The target is a bacterial carrier domain-containing protein.

Target sequence: MKPDLSEYVASRVAILDRVRRILRDTMKLKIEAEAIDPDAPLFGTGLGMDSVDAVELLMQLDSVFGLYLAGSPQDFVKIRTVNTIVDAVMELGDEP

Starting minibinder sequence: PRRRRVKLVQRRGASPEIYERHLRRLRRIAERNPNLEVIVEEVSEEELEALREEFGEPLFESPDLRLYFGPDEEGGEQVEVEEFPPP

All structures and outcomes here are computed predictions, and none has been tested by experiment.

## Trial 1: positions 4 and 59

The binder edits are R to Q at position 4 and L to V at position 59. R4, on the first strand, lies against target M59 and Y68 and hydrogen-bonds to the backbone of target L69. L59, on the third strand, touches target S51 and F76.

The calculation disfavors the pair, so the starting design remains the current lead. Q4 keeps the packing but loses the hydrogen bond, and V59 no longer reaches target F76. Both side chains are shorter, and their lost reach may explain the result.

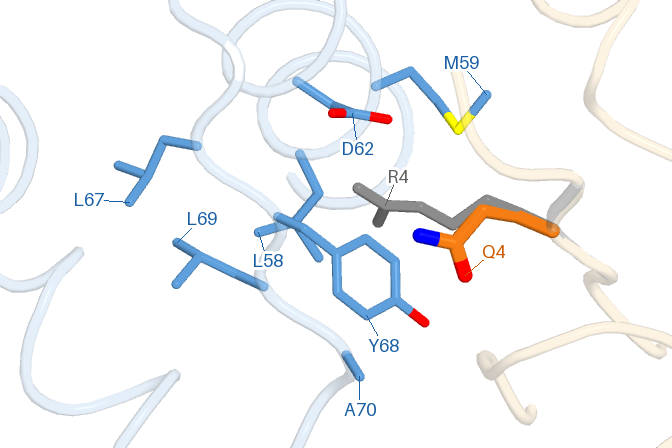
R to Q at position 4 near target M59, Y68 and L69, with the old side chain gray, the new one orange and target residues blue. The close-ups each come from a single predicted structure, whose polar contacts are dashed; the text follows the consensus of the predictions, so the two can differ.

## Trial 2: positions 32, 36 and 69

This trial makes R to K at position 32, L to W at 36 and F to L at 69. R32 forms a salt bridge with target E56, L36 touches target M59, and F69 covers target V55, L58 and M59.

The variant is strongly disfavored. K32 keeps the bridge and W36 adds target D62 and Y68, but the binder moves, and its L69 leaves target V55 and M59. The bulky tryptophan may force this rearrangement, though no edit is isolated.

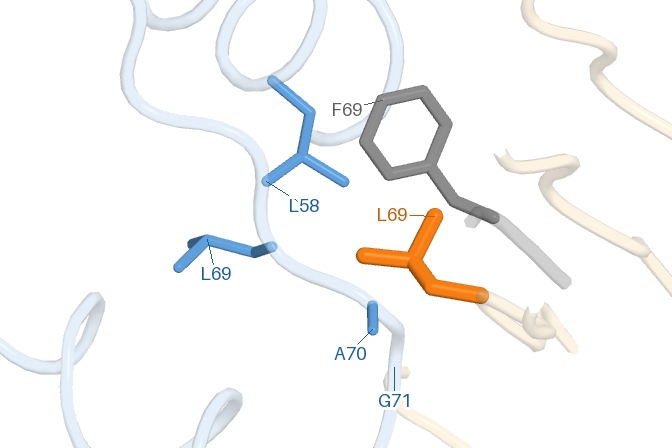
F to L at position 69 near target L58, L69, A70 and G71, with the old binder overlaid on the new pose.

## Trial 3: positions 2, 25 and 26

The edits are R to D at position 2, R to S at 25 and L to E at 26. R2 rests on target Y68. In the first helix, R25 and L26 touch target V52, and R25 forms salt bridges with target D50 and D53.

The calculation heavily disfavors them and cannot place the binder reliably. Removing a positive charge and adding a negative one beside those aspartates is a likely cause.

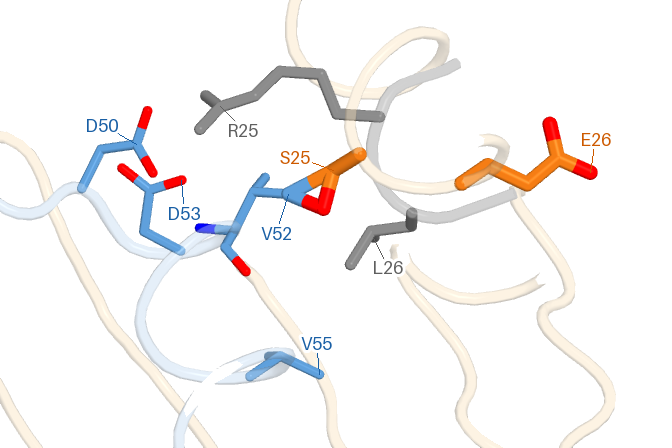
R to S at position 25 and L to E at 26, near target D50, V52 and D53.

## Trial 4: positions 25, 69 and 71

Next come R to Y at position 25, F to M at 69 and P to L at 71. R25 pairs with the target aspartates, F69 covers the hydrophobic patch around target V55, and P71 grazes target Y68 and A70.

This set is also strongly disfavored, with no dependable binding arrangement. Tyrosine cannot replace arginine's salt bridges, which again points tentatively to position 25.

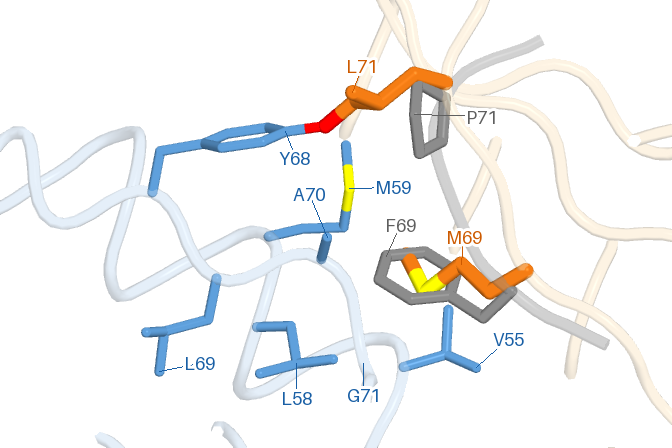
F to M at position 69 and P to L at 71, near target V55, L58, M59 and Y68.

## Trial 5: positions 4 and 60

The edits are R to Y at position 4 and F to Y at 60. R4 contacts target M59, Y68 and the L69 backbone, while F60 only brushes target S51.

The calculation favors this pair, which becomes the current lead. Y4 stays against target M59 and Y68 and now hydrogen-bonds to target D62, while Y60 settles against target S51. Tyrosine plausibly suits position 4 because it offers a ring for packing and a hydroxyl for the carboxylate, though either edit could supply the gain.

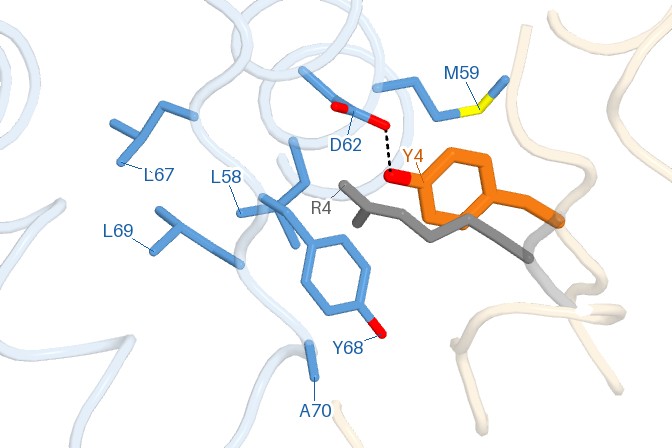
R to Y at position 4, near target M59, D62 and Y68.

## Trial 6: positions 2, 6 and 22

This trial makes R to G at position 2, V to R at 6 and H to S at 22. R2 now forms a salt bridge with target D62 and touches target Y68. V6 skims target V55, and H22 meets target V52.

The variant is disfavored by a wide margin, and its placement is uncertain. Glycine forfeits the salt bridge, and R6 may crowd a hydrophobic spot with a long, charged side chain.

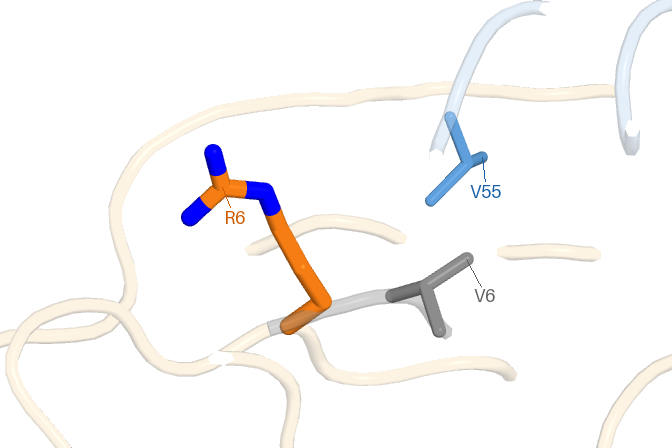
V to R at position 6 near target V55, with the variant overlaid on the earlier pose.

## Trial 7: positions 25 and 29

The first helix receives R to M at position 25 and I to E at 29. R25 bridges to target D50 and D53, and I29 lies against target V52 and E56.

The calculation strongly disfavors the result. M25 still touches target V52 but forms no salt bridges, and E29 sits close to target E56. Lost attraction and new repulsion probably both count against it.

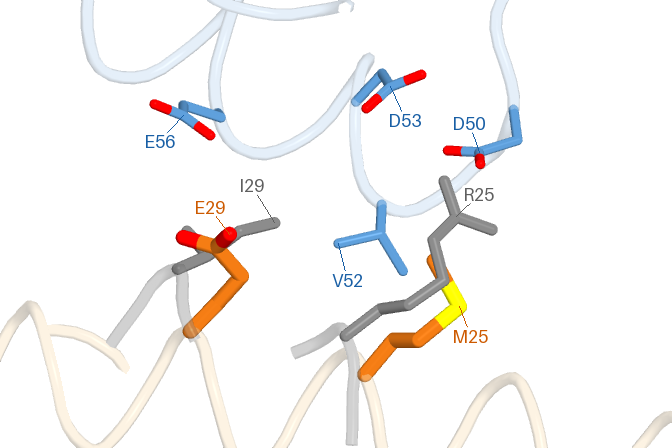
R to M at position 25 and I to E at 29, near target D50, V52, D53 and E56.

## Trial 8: positions 26 and 59

The edits are L to A at position 26 and L to R at 59. These leucines touch target V52 and target S51 and F76, respectively.

Strongly disfavored, the variant has no trustworthy modelled position on the target. Alanine removes hydrophobic bulk and arginine brings charge toward an aromatic surface, so either could be responsible.

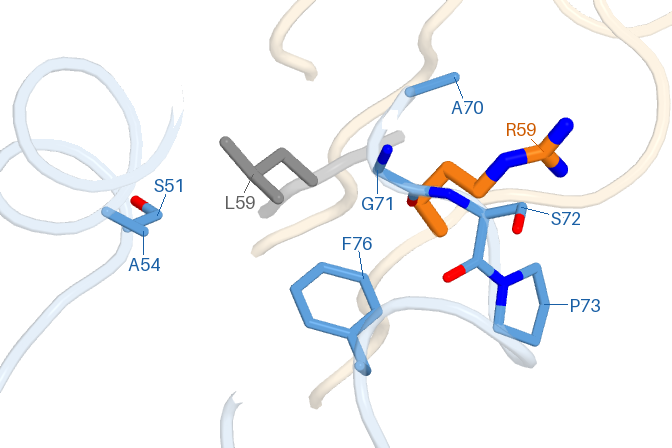
L to R at position 59 near target S51 and F76, with the variant overlaid on the earlier pose.

## Trial 9: positions 22, 69 and 71

Here the edits are H to N at position 22, F to L at 69 and P to I at 71. H22 touches target V52. On the fourth strand, F69 covers target V55, L58 and M59, and P71 meets target Y68.

The combination is favored and becomes the current lead. N22 and I71 keep their partners, and L69 retains target V55 and L58. As the binder resettles, its L67 gains target S51 and V52 and its V81 gains target F76, which may explain the improvement. F to L also appeared in trial 2, so its effect seems to depend on the accompanying edits.

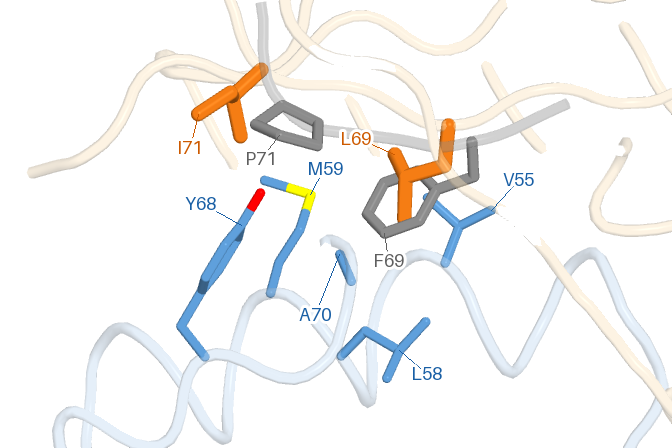
F to L at position 69 and P to I at 71, near target V55, L58, M59 and Y68.

## Trial 10: positions 48 and 54

The second helix receives L to F at position 48 and E to A at 54. Neither old residue consistently touches the target.

The calculation disfavors these edits. The new residues also stay off the interface, yet binder V81 loses target F76 and binder F84 loses target F43 and S51. Any effect is presumably indirect.

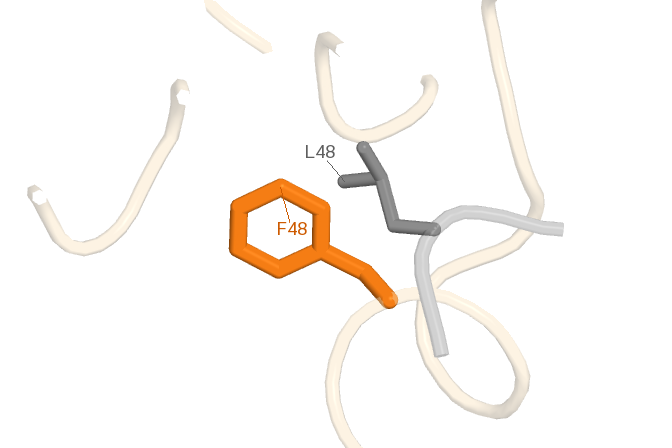
L to F at position 48, with no target residue close enough to draw.

## Trial 11: positions 35, 78 and 85

The edits are N to S at position 35, Q to H at 78 and P to L at 85. N35 grazes target M59, and Q78 grazes target G71. P85, in the tail, rests against target F43 and D50, and its backbone hydrogen-bonds to target S51.

This variant is disfavored. S35 changes little, but H78 and L85 make no lasting contact. Proline's rigidity may have held the tail in place.

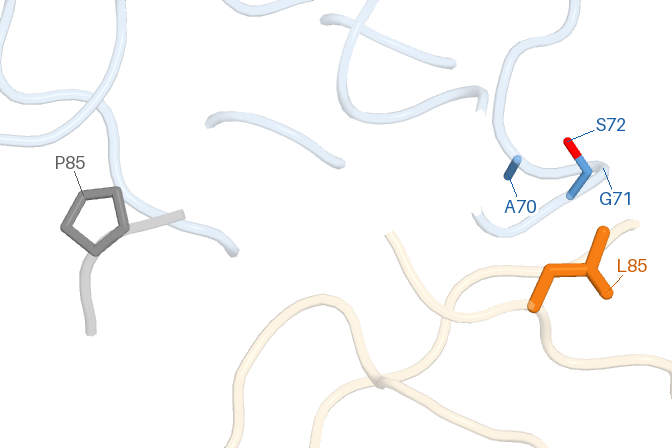
P to L at position 85 near target A70, G71 and S72, with the old binder overlaid on the new pose.

## Trial 12: positions 29, 33 and 84

This trial makes I to L at position 29, N to S at 33 and F to Y at 84. I29 touches target V52 and E56, and N33 hydrogen-bonds to target E56 and Q60. F84 nestles among target F43, S51, A54, F76 and I79.

The calculation disfavors it sharply. L29 trades target V52 for V55, S33 loses the hydrogen bonds, and Y84 leaves the interface. Serine may be too short, and the added hydroxyl may suit that largely nonpolar pocket poorly.

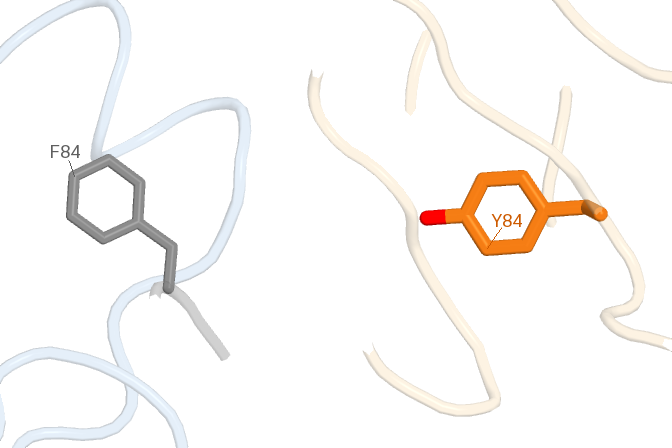
F to Y at position 84, with the old binder overlaid on the new pose and no target residue within drawing range.

## Trial 13: positions 2, 59 and 80

The edits are R to K at position 2, L to M at 59 and E to L at 80. R2 bridges to target D62. L59 lightly touches target S51, V55, L58 and F76, and E80 skims target P73 and F76.

The set is heavily disfavored. Binder M59 fits against target L58, F76 and I79, but K2 loses the salt bridge and binder N33 loses its bond to target E56. The added packing apparently cannot compensate.

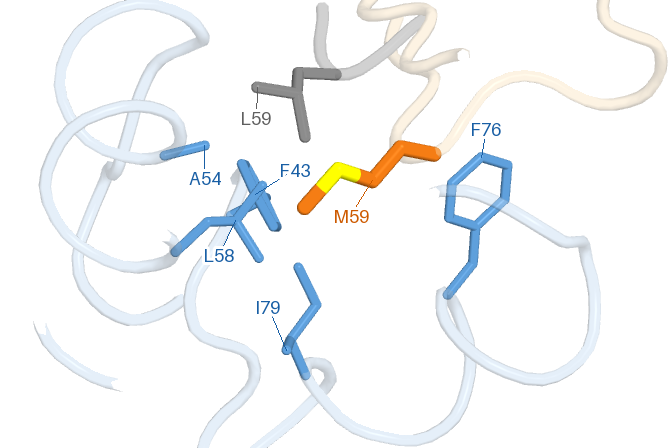
L to M at position 59 near target L58, F76 and I79, with the old binder overlaid on the new pose.

## Trial 14: positions 4 and 29

Next are Y to W at position 4 and I to L at 29. Y4 contacts target M59, D62 and Y68, hydrogen-bonding to D62. I29 touches target V52 and E56.

The calculation strongly disfavors the pair. W4 reaches target L58 but loses the hydrogen bond, L29 again swaps target V52 for V55, and binder N33 loses its hydrogen bonds. Shape and polar groups seem to matter more here than hydrophobic bulk.

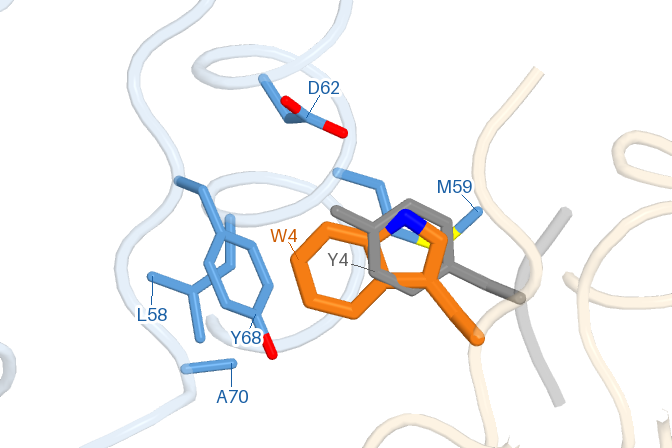
Y to W at position 4, near target L58, M59, D62 and Y68.

## Trial 15: positions 35, 71 and 77

The edits are N to S at position 35, I to D at 71 and E to P at 77. N35 brushes target M59, I71 leans on target Y68, and E77 has no regular partner.

This variant is greatly disfavored. S35 keeps its light contact, while D71 and P77 stay off the target. Aspartate likely spoils a nonpolar contact, and proline may distort the fifth strand.

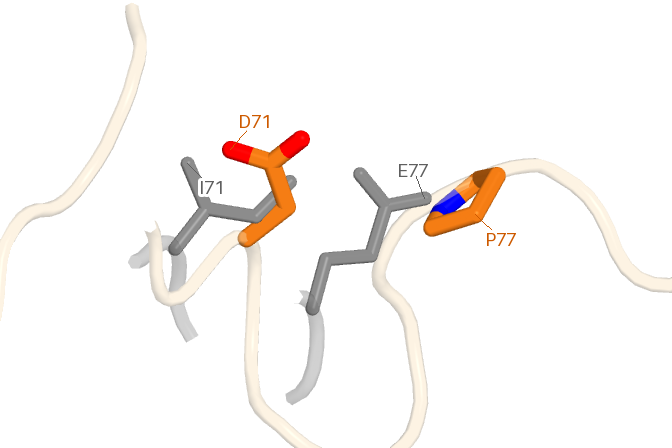
I to D at position 71 and E to P at 77, with the old binder overlaid on the new pose and no target residue within drawing range.

## Trial 16: positions 33 and 86

This trial makes N to Y at position 33 and P to R at 86. N33 hydrogen-bonds to target E56 and Q60 and touches target M59. P86 grazes target D50 and S51.

The calculation disfavors it by a large margin. Y33 keeps the hydrogen bonds and R86 makes no stable contact, so local changes explain little. Elsewhere, binder Y4 loses target Y68 and binder L69 loses target V55.

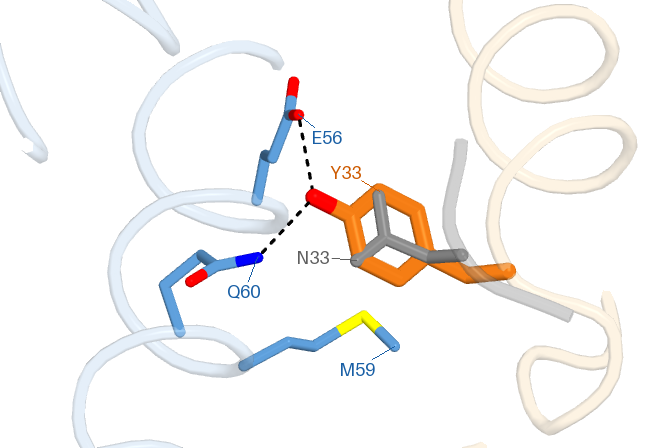
N to Y at position 33, near target E56, M59 and Q60.

## Trial 17: positions 32, 35 and 59

The edits are R to N at position 32, N to A at 35 and L to E at 59. R32 bridges to target E56, although it lies near the positively charged target K28. N35 skims target M59, and L59 loosely meets target S51, V55, L58 and F76.

The result is strongly disfavored. None of the new residues holds a target contact. Losing the salt bridge and placing a carboxylate by a hydrophobic surface probably outweigh any relief from repulsion.

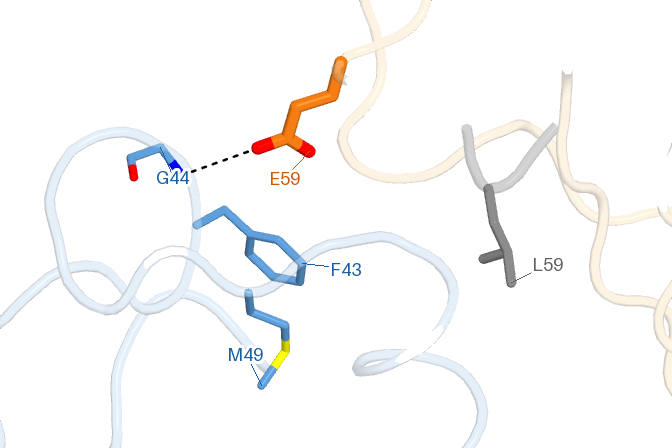
L to E at position 59 near target F43, G44 and M49, with the old binder overlaid on the new pose.

## Trial 18: positions 74, 77 and 78

The edits are E to D at position 74, E to L at 77 and Q to I at 78. Neither glutamate regularly contacts the target, and Q78 only grazes target G71.

The calculation favors this set, making it the current lead. L77 lies against target V55 and L58, while D74 and I78 stay off the interface. The binder repositions, with its L69 leaving target V55 and its L59 and Y60 gaining target F43. Leucine's fit to the hydrophobic patch is a plausible reason, though it is not tested alone.

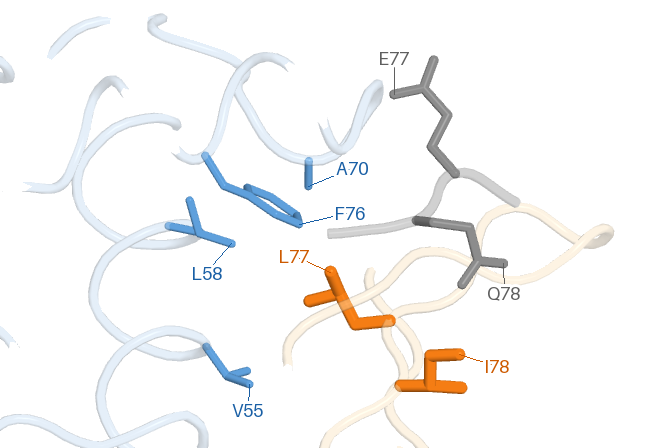
E to L at position 77 and Q to I at 78 near target V55, L58 and F76, with the old binder overlaid on the new pose.

## The resulting design

The best design overall carries the edits of trials 5, 9 and 18. It is strongly favored over the start, and its interface is predicted with confidence.

Final sequence: PRRYRVKLVQRRGASPEIYERNLRRLRRIAERNPNLEVIVEEVSEEELEALREEFGEPLYESPDLRLYLGIDEDGGLIVEVEEFPPP

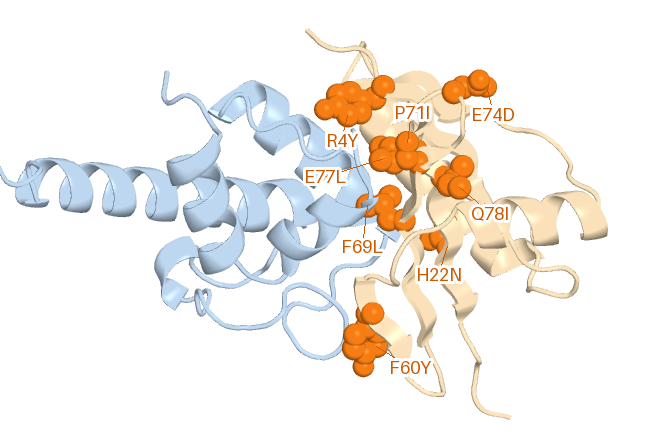
The final complex, with the target pale blue, the binder pale orange and side chains that differ from the start as orange spheres.

## What the predictions favor

The predictions favor hydrophobic cover for target V52, V55, L58 and M59, supplied by binder L26, I29, L36 and L77. Binder L59, Y60 and L67 meet target F43, while binder L69 and I71 meet target F76. Several of these strand residues change partners as the binder moves, so their nonpolar character may matter more than any exact pairing.

Around this core, the target's acidic residues call for positive charges and hydrogen-bond donors. Binder R25 pairs with target D50 and D53, R32 with target E56, and R2 with target D62. Binder Y4 combines packing against target M59 and Y68 with a hydrogen bond to D62, and binder N33 bonds to target E56 and Q60.

The predictions argue against replacing those arginines, putting acidic residues at binder positions 26, 29, 59 or 71, or putting arginine at 59. Even mild swaps, such as leucine at 29 or lysine at 2, appear only in disfavored variants. Since every trial combines edits, these preferences remain inferences.